The target was 30S ribosomal protein S24e from Candidatus Pacearchaeota: MEIIEDKQNELLRRRELKIITDAGKNPSMEDAVRLIAEHFKADEENIVVKSIRGKFGRKTFLIVASIYTNKEDKEKTEIISKKKRDAVKKAAETTAAPKAEGEKKEETQ

The starting nanobody, numbered sequentially like the target, was: QVQLVETGGGLVQPGGSLRLSCTASGFTGKIYYMTWYRQAPGKQRELVAVIYTGDGSTNYTDSVRGRFTISRDNTKNMVYLQMNSLKPEDTAVYYCNVNENYSWGQGTQVTVSS

Computed backbone of the complex, before any changes:
Amino acid sequence: MEIIEDKQNELLRRRELKIITDAGKNPSMEDAVRLIAEHFKADEENIVVKSIRGKFGRKTFLIVASIYTNKEDKEKTEIISKKKRDAVKKAAETTAAPKAEGEKKEETQ
Amino acid sequence: QVQLVETGGGLVQPGGSLRLSCTASGFTGKIYYMTWYRQAPGKQRELVAVIYTGDGSTNYTDSVRGRFTISRDNTKNMVYLQMNSLKPEDTAVYYCNVNENYSWGQGTQVTVSS
Repeated sequence: MEIIEDKQNELLRRRELKIITDAGKNPSMEDAVRLIAEHFKADEENIVVKSIRGKFGRKTFLIVASIYTNKEDKEKTEIISKKKRDAVKKAAETTAAPKAEGEKKEETQ
Repeated sequence: QVQLVETGGGLVQPGGSLRLSCTASGFTGKIYYMTWYRQAPGKQRELVAVIYTGDGSTNYTDSVRGRFTISRDNTKNMVYLQMNSLKPEDTAVYYCNVNENYSWGQGTQVTVSS
């Protein structure tokens, strides 16, 4: 991993990163989040990967990402698509205990 | 597509005041925060102020804290920058933006000189 840019954005309360990785293949968004979390000792929930771009003619990838101070600052700044929110909500419902099936219709926050 | 129109710039003497306005149109999603940036000649664009739409909280770069005030119209997609106690180093083209939007307006020129 090579760190091209590591800037603290105090106004948006995030650490802004540009890194190059030699992955051999195009990393997934999940792979990039995991890589950043491990290297920077950060919680995955605080990481947003903005882009992953291959370098022309090379097997290296430029990852643009941000690490937020906390989840609340991330949620204030980042646009979370309805599709992603629905997927997270659906996953939480499928792991809910059966004894709460009547109450599973309660709104979550 | 998002359209950003900045207005209110001009020539002003040191110690003077200006109020910048920005209208965001063509936006189809929820606005989570609104920003002002500036770009002085030969320098990179820098983030100056932010206002969050949820709780109304604000933040500023140290060079303008206490002199500039970002605000918004709660009922419209408009953001303002009240600039007081202007200094020559505040001379720049000022740009607004919304969320992580990648496109920019024309900006509005602010010139502070005696």

All structures and effects on binding described here were computed predictions, not measurements.

The first mutant combined Tyr32Phe and Tyr33Glu in CDR1 with Tyr52Gln in CDR2, and was predicted to bind worse than the starting nanobody. The three tyrosines had packed against the target: Tyr32 on Ile79, Tyr33 on Leu12 and Thr77, and Tyr52 on Lys76. The mutant could not be placed reliably, and no single substitution could be blamed.

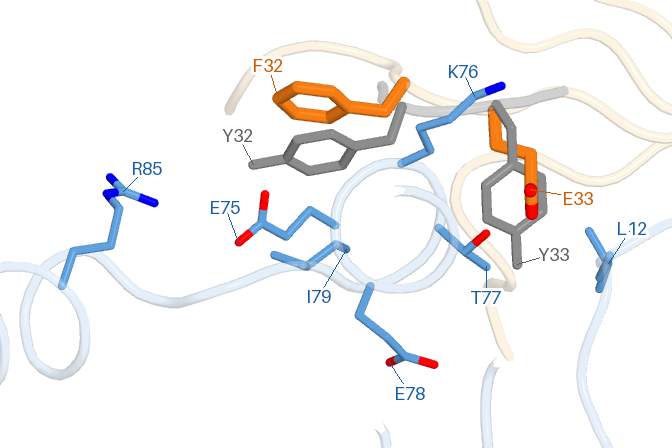
Tyr32Phe and Tyr33Glu overlaid on the earlier pose near target Leu12, Thr77 and Ile79, with old side chains gray, new ones orange and target residues blue. These views use one predicted model apiece and draw its polar contacts as dashes; the text follows the consensus of the predictions, so the two can differ.

With Tyr33Phe, Asp55Glu and Ser57Arg, the modelled interface deteriorated. In CDR2, Asp55 had formed a salt bridge and Ser57 a hydrogen bond with target Lys76. The new pose was uncertain, but an arginine beside that lysine may have been repelled.

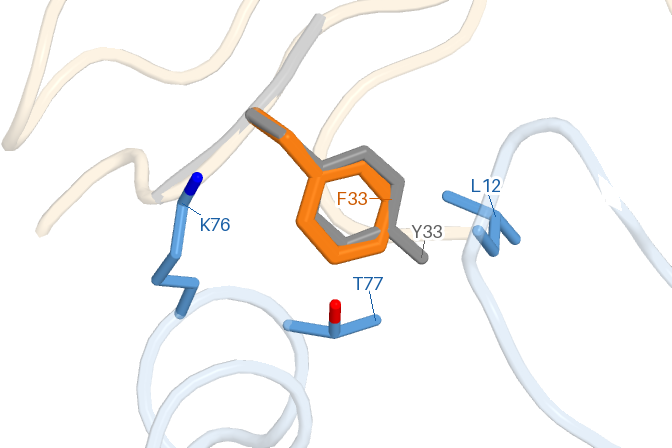
Tyr33Phe overlaid on the earlier pose near target Leu12, Lys76 and Thr77.

Tyr33Arg alone was expected to reduce affinity. No dependable pose emerged; probably a charged side chain was a poor replacement for the ring resting on target Leu12 and Thr77.

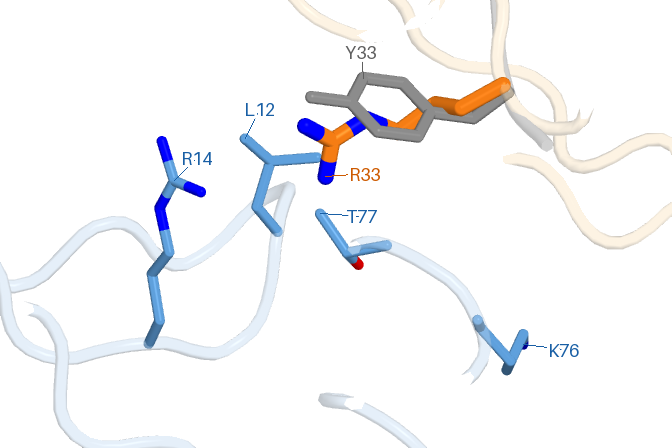
Tyr33Arg overlaid on the earlier pose near target Leu12, Arg14 and Thr77.

Combining Tyr33Phe, Tyr52Asn and, in CDR3, Glu100Lys was predicted to diminish binding. Glu100 had formed salt bridges with target Arg14 and Lys50, despite the like charge of nearby Glu78. Reversing its charge could have turned attraction into repulsion, although two packing residues also changed and the pose was unresolved.

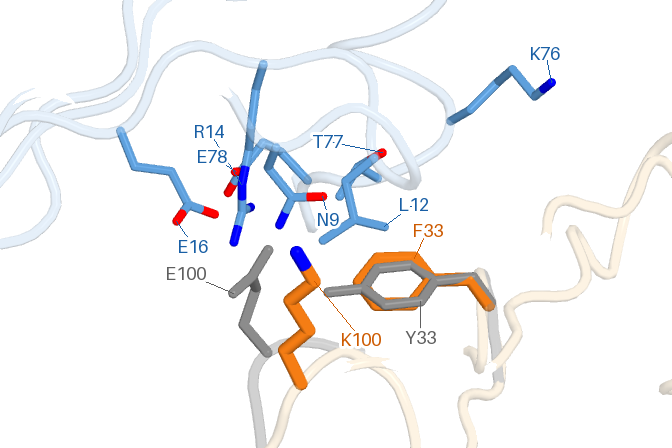
Glu100Lys and Tyr33Phe overlaid on the earlier pose near target Leu12, Arg14, Thr77 and Glu78.

The mutant carrying Thr28Asn, Tyr32Lys and Glu100Asp was predicted to bind better and became the current lead. Where Tyr32 had packed on target Ile79, Lys32 hydrogen-bonded to the backbone of helical Glu75 and lay against Lys76. The shorter Asp100 lost the salt bridges and only grazed Leu12 and Arg14, while CDR1 position 28 made no lasting contact before or after. Lys32 was thus a plausible, though untested, source of the gain.

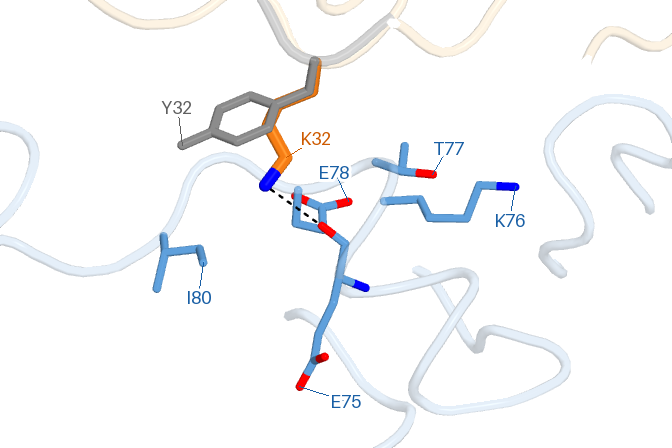
Tyr32Lys near target Glu75, Lys76 and Glu78, with the old binder overlaid on the new pose.

Asn28Thr, Tyr52Phe and Gly54Asp together made the modelled interface deteriorate sharply. Of the three positions, only Tyr52 had steadily touched the target, at Lys76. Losing its hydroxyl or the flexibility of Gly54 might have unsettled CDR2, but without a credible pose the cause remained open.

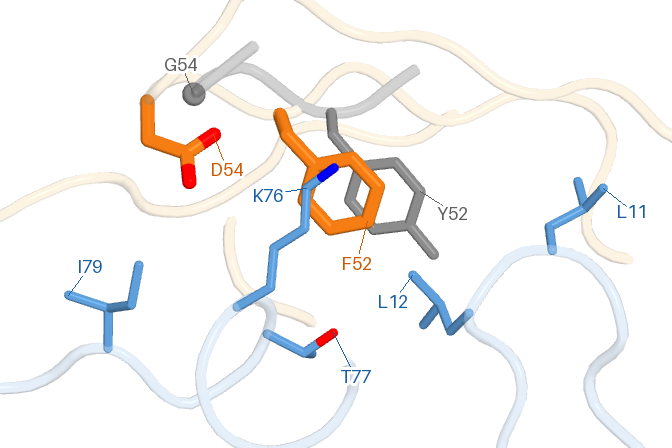
Tyr52Phe and Gly54Asp near target Leu12, Lys76 and Thr77.

Ser57Lys was predicted to diminish binding relative to the current lead. It replaced a hydrogen-bond partner of target Lys76 with another positive charge. The pose was uncertain, but repulsion would fit both this result and the earlier mutant containing Arg57.

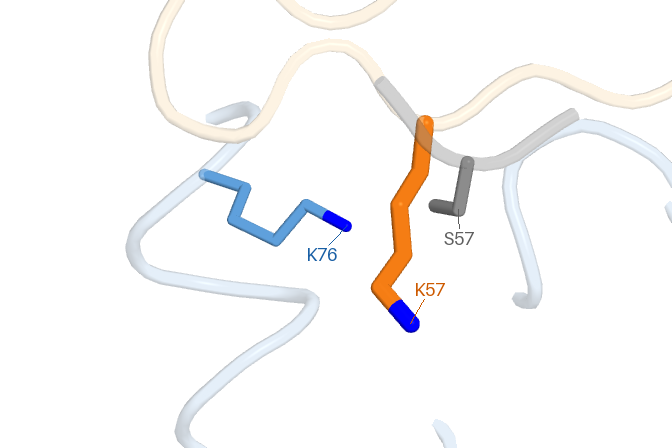
Ser57Lys beside target Lys76.

Asn59Tyr, in CDR2, was expected to reduce affinity greatly. Asn59 had packed on target Leu11 and hydrogen-bonded to its backbone. The mutant found no convincing placement, suggesting that a bulky ring could not reproduce the small amide's fit against this loop.

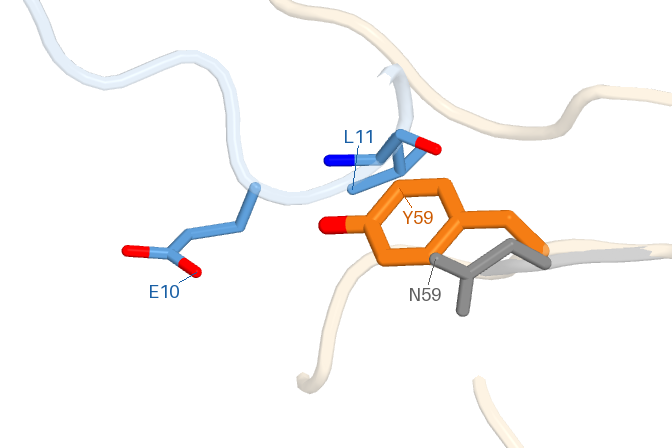
Asn59Tyr overlaid on the earlier pose near target Glu10 and Leu11.

A mutant with Asn28Asp, Lys32Glu and Asp100Tyr was predicted to bind much worse. Glutamate could not donate the hydrogen bond that Lys32 had made to the backbone of target Glu75, and it brought negative charge toward acidic residues. This was only a possible explanation, since the pose was unreliable and weakly engaged Asp100 and non-contacting Asn28 changed too.

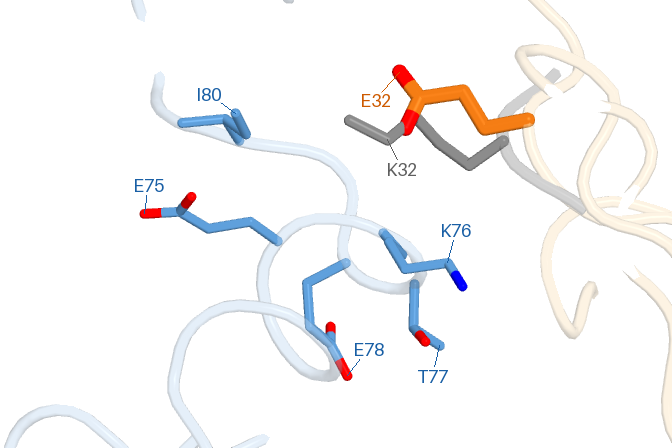
Lys32Glu overlaid on the earlier pose near target Glu75, Lys76 and Glu78.

The modelled interface deteriorated markedly with Asn59Met, which left the pose in doubt. Methionine could in principle pack on target Leu11, but lacked the amide that bonded to its backbone. Together with the tyrosine result, this suggested a need for a compact polar group.

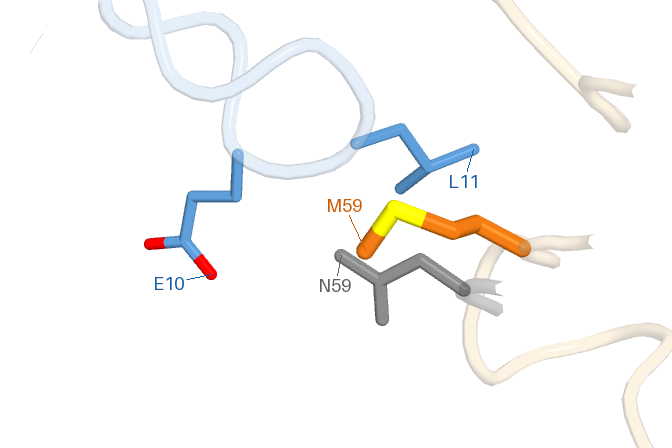
Asn59Met near target Glu10 and Leu11.

Val50Ser, also in CDR2, was predicted to diminish binding severely. Val50 had packed against target Leu11. No trustworthy pose remained, probably because the smaller, polar serine could not cover that hydrophobic side chain.

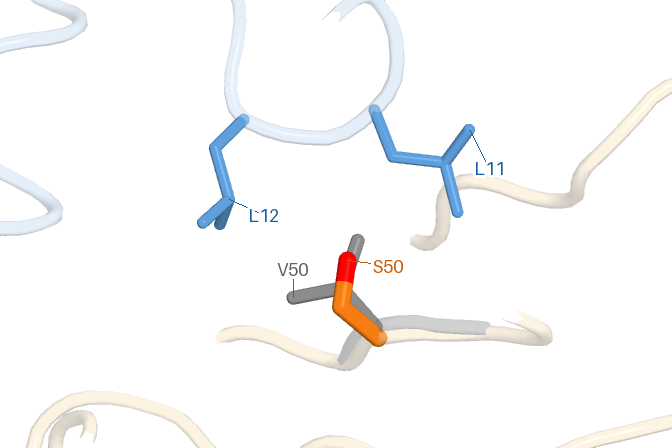
Val50Ser overlaid on the earlier pose near target Leu11 and Leu12.

Asn28Gly left predicted binding essentially unchanged. Neither residue made a lasting contact with the target, and the current lead kept Asn28.

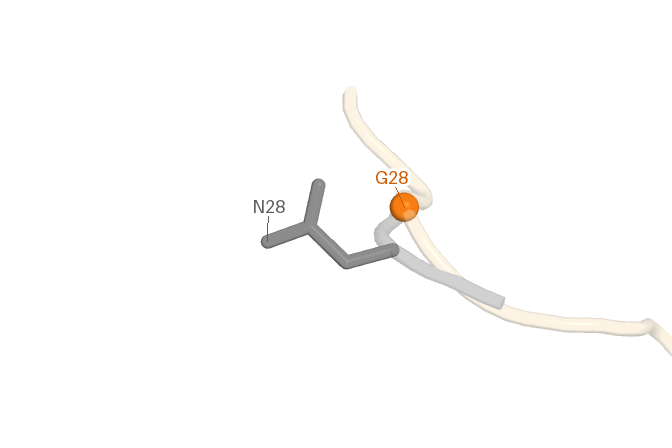
Asn28Gly, with the old binder overlaid on the new pose and no target residue close enough to draw.

For Tyr33Lys, the expected reduction in affinity was large. As with arginine, the mutant could not be positioned with confidence. A charge again seemed ill-suited to packing on target Leu12 and Thr77, and nearby Arg14 may have added repulsion.

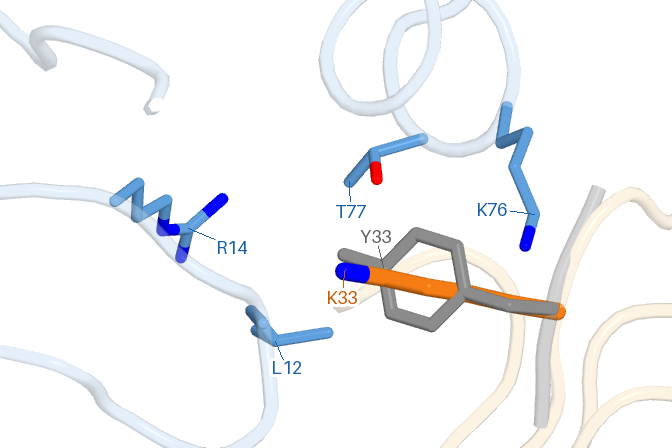
Tyr33Lys overlaid on the earlier pose near target Leu12, Arg14 and Thr77.

With Tyr52Trp, Asp100Glu and Tyr102Glu, the modelled interface improved, and all three were carried into the current lead. Tyr52 had packed only on target Lys76, whereas the larger Trp52 also reached Leu12 and Arg13 and hydrogen-bonded to Thr77. Restoring Glu100 recovered the salt bridge with Arg14, and binder Lys32 gained a hydrogen bond to the backbone of Glu78. CDR3 position 102 had no steady contact in either form. Both broader packing and charge pairing could have contributed.

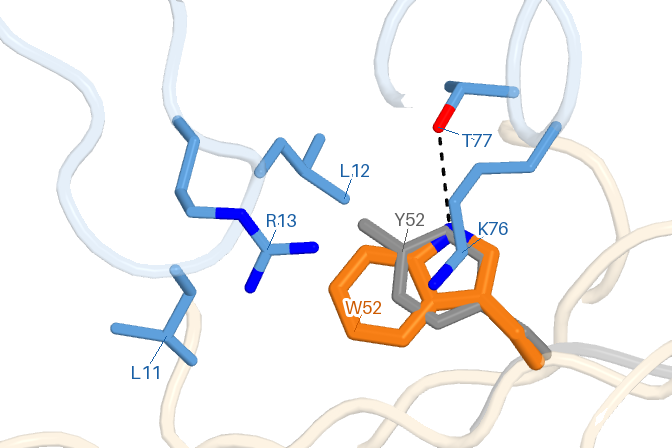
Tyr52Trp among target Leu12, Arg13, Lys76 and Thr77.

Lys32Tyr, Trp52Tyr and Glu100Phe gave a mutant predicted to bind far worse. It gave up the lysine bonded to the backbone of target Glu75 and Glu78, the tryptophan's broad ring and the charge paired with Arg14. With no reliable pose, these losses could not be separated.

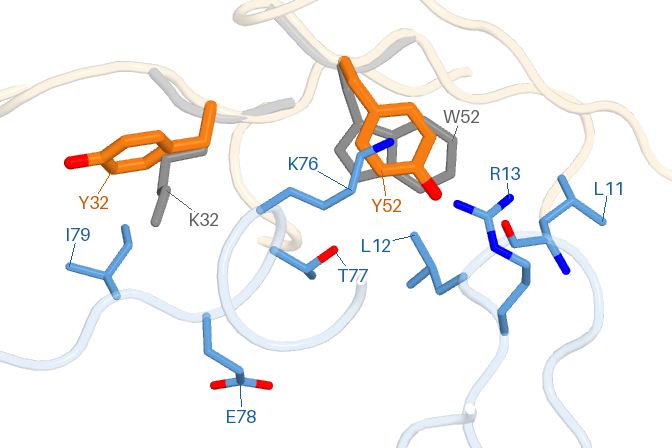
Trp52Tyr and Lys32Tyr overlaid on the earlier pose near target Leu12, Arg13, Lys76 and Glu78.

Ser57Asp was predicted to boost binding and joined the current lead. The serine's hydrogen bond to target Lys76 gave way to salt bridges with both Lys76 and Arg13. Binder Glu100 also regained its salt bridge with Lys50, while again approaching Glu78. Since lysine at position 57 had fared worse, charge complementarity was the likely explanation.

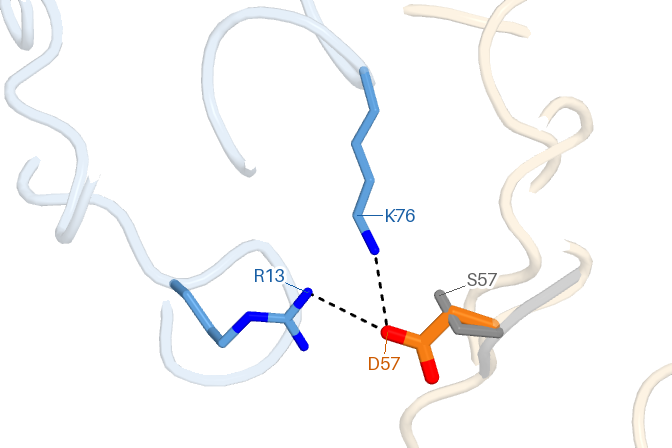
Ser57Asp near target Arg13 and Lys76, with the old binder overlaid on the new pose.

Tyr33Leu was expected to enhance affinity and was kept. Leucine packed on the same target residues as tyrosine, Leu12 and Thr77. Elsewhere, binder Asn99 regained packing on Ile79 and Lys32 lost a contact with Thr77. These shifts did not clearly explain the gain, though a compact hydrophobic side chain may have fitted more easily. Phenylalanine, also hydrophobic, had been tried only alongside other substitutions.

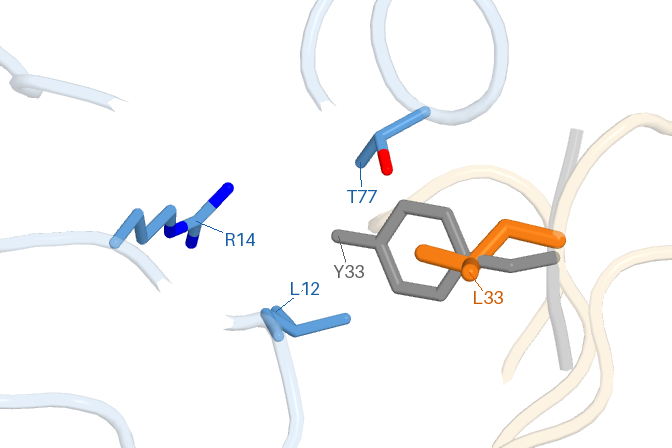
Tyr33Leu near target Leu12, Arg14 and Thr77.

This mutant was the best overall, with a confidently modelled interface, and was predicted to bind far better than the starting nanobody. It carried Thr28Asn, Tyr32Lys, Tyr33Leu, Tyr52Trp, Ser57Asp and Tyr102Glu: QVQLVETGGGLVQPGGSLRLSCTASGFNGKIKLMTWYRQAPGKQRELVAVIWTGDGDTNYTDSVRGRFTISRDNTKNMVYLQMNSLKPEDTAVYYCNVNENESWGQGTQVTVSS

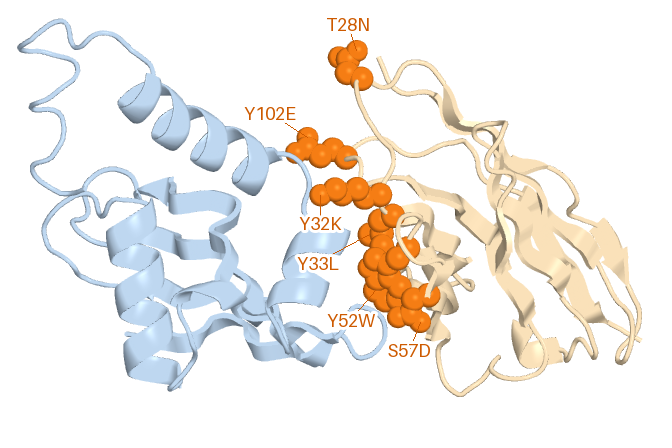
The final complex, with the target pale blue, the binder pale orange and side chains that differ from the start shown as orange spheres.

Overall, the predictions favored hydrophobic cover for target Leu11 and Leu12, supplied by binder Leu33, Val50 and framework Leu47. Trp52 extended this packing to Arg13 and Lys76 and hydrogen-bonded to Thr77. Around that core, they favored acidic side chains facing the target's positive charges: Asp55 at Lys76, Asp57 at Arg13 and Lys76, and Glu100 at Arg14 and Lys50. Hydrogen bonds to the target backbone completed the interface, from Asn59 to Glu10 and Leu11 and from Lys32 to Glu75 and Glu78, with Lys32 and Asn99 also packing on Ile79. Support for Lys32, Trp52 and Glu100 came only from combined substitutions, and Asp55 was never varied alone.

Single substitutions argued against positive charge at binder positions 33 and 57, a small polar residue at 50, and replacing the amide at 59 with a larger, more hydrophobic group. Positions 28 and 102 made no steady contact, and the predictions established no preference for either.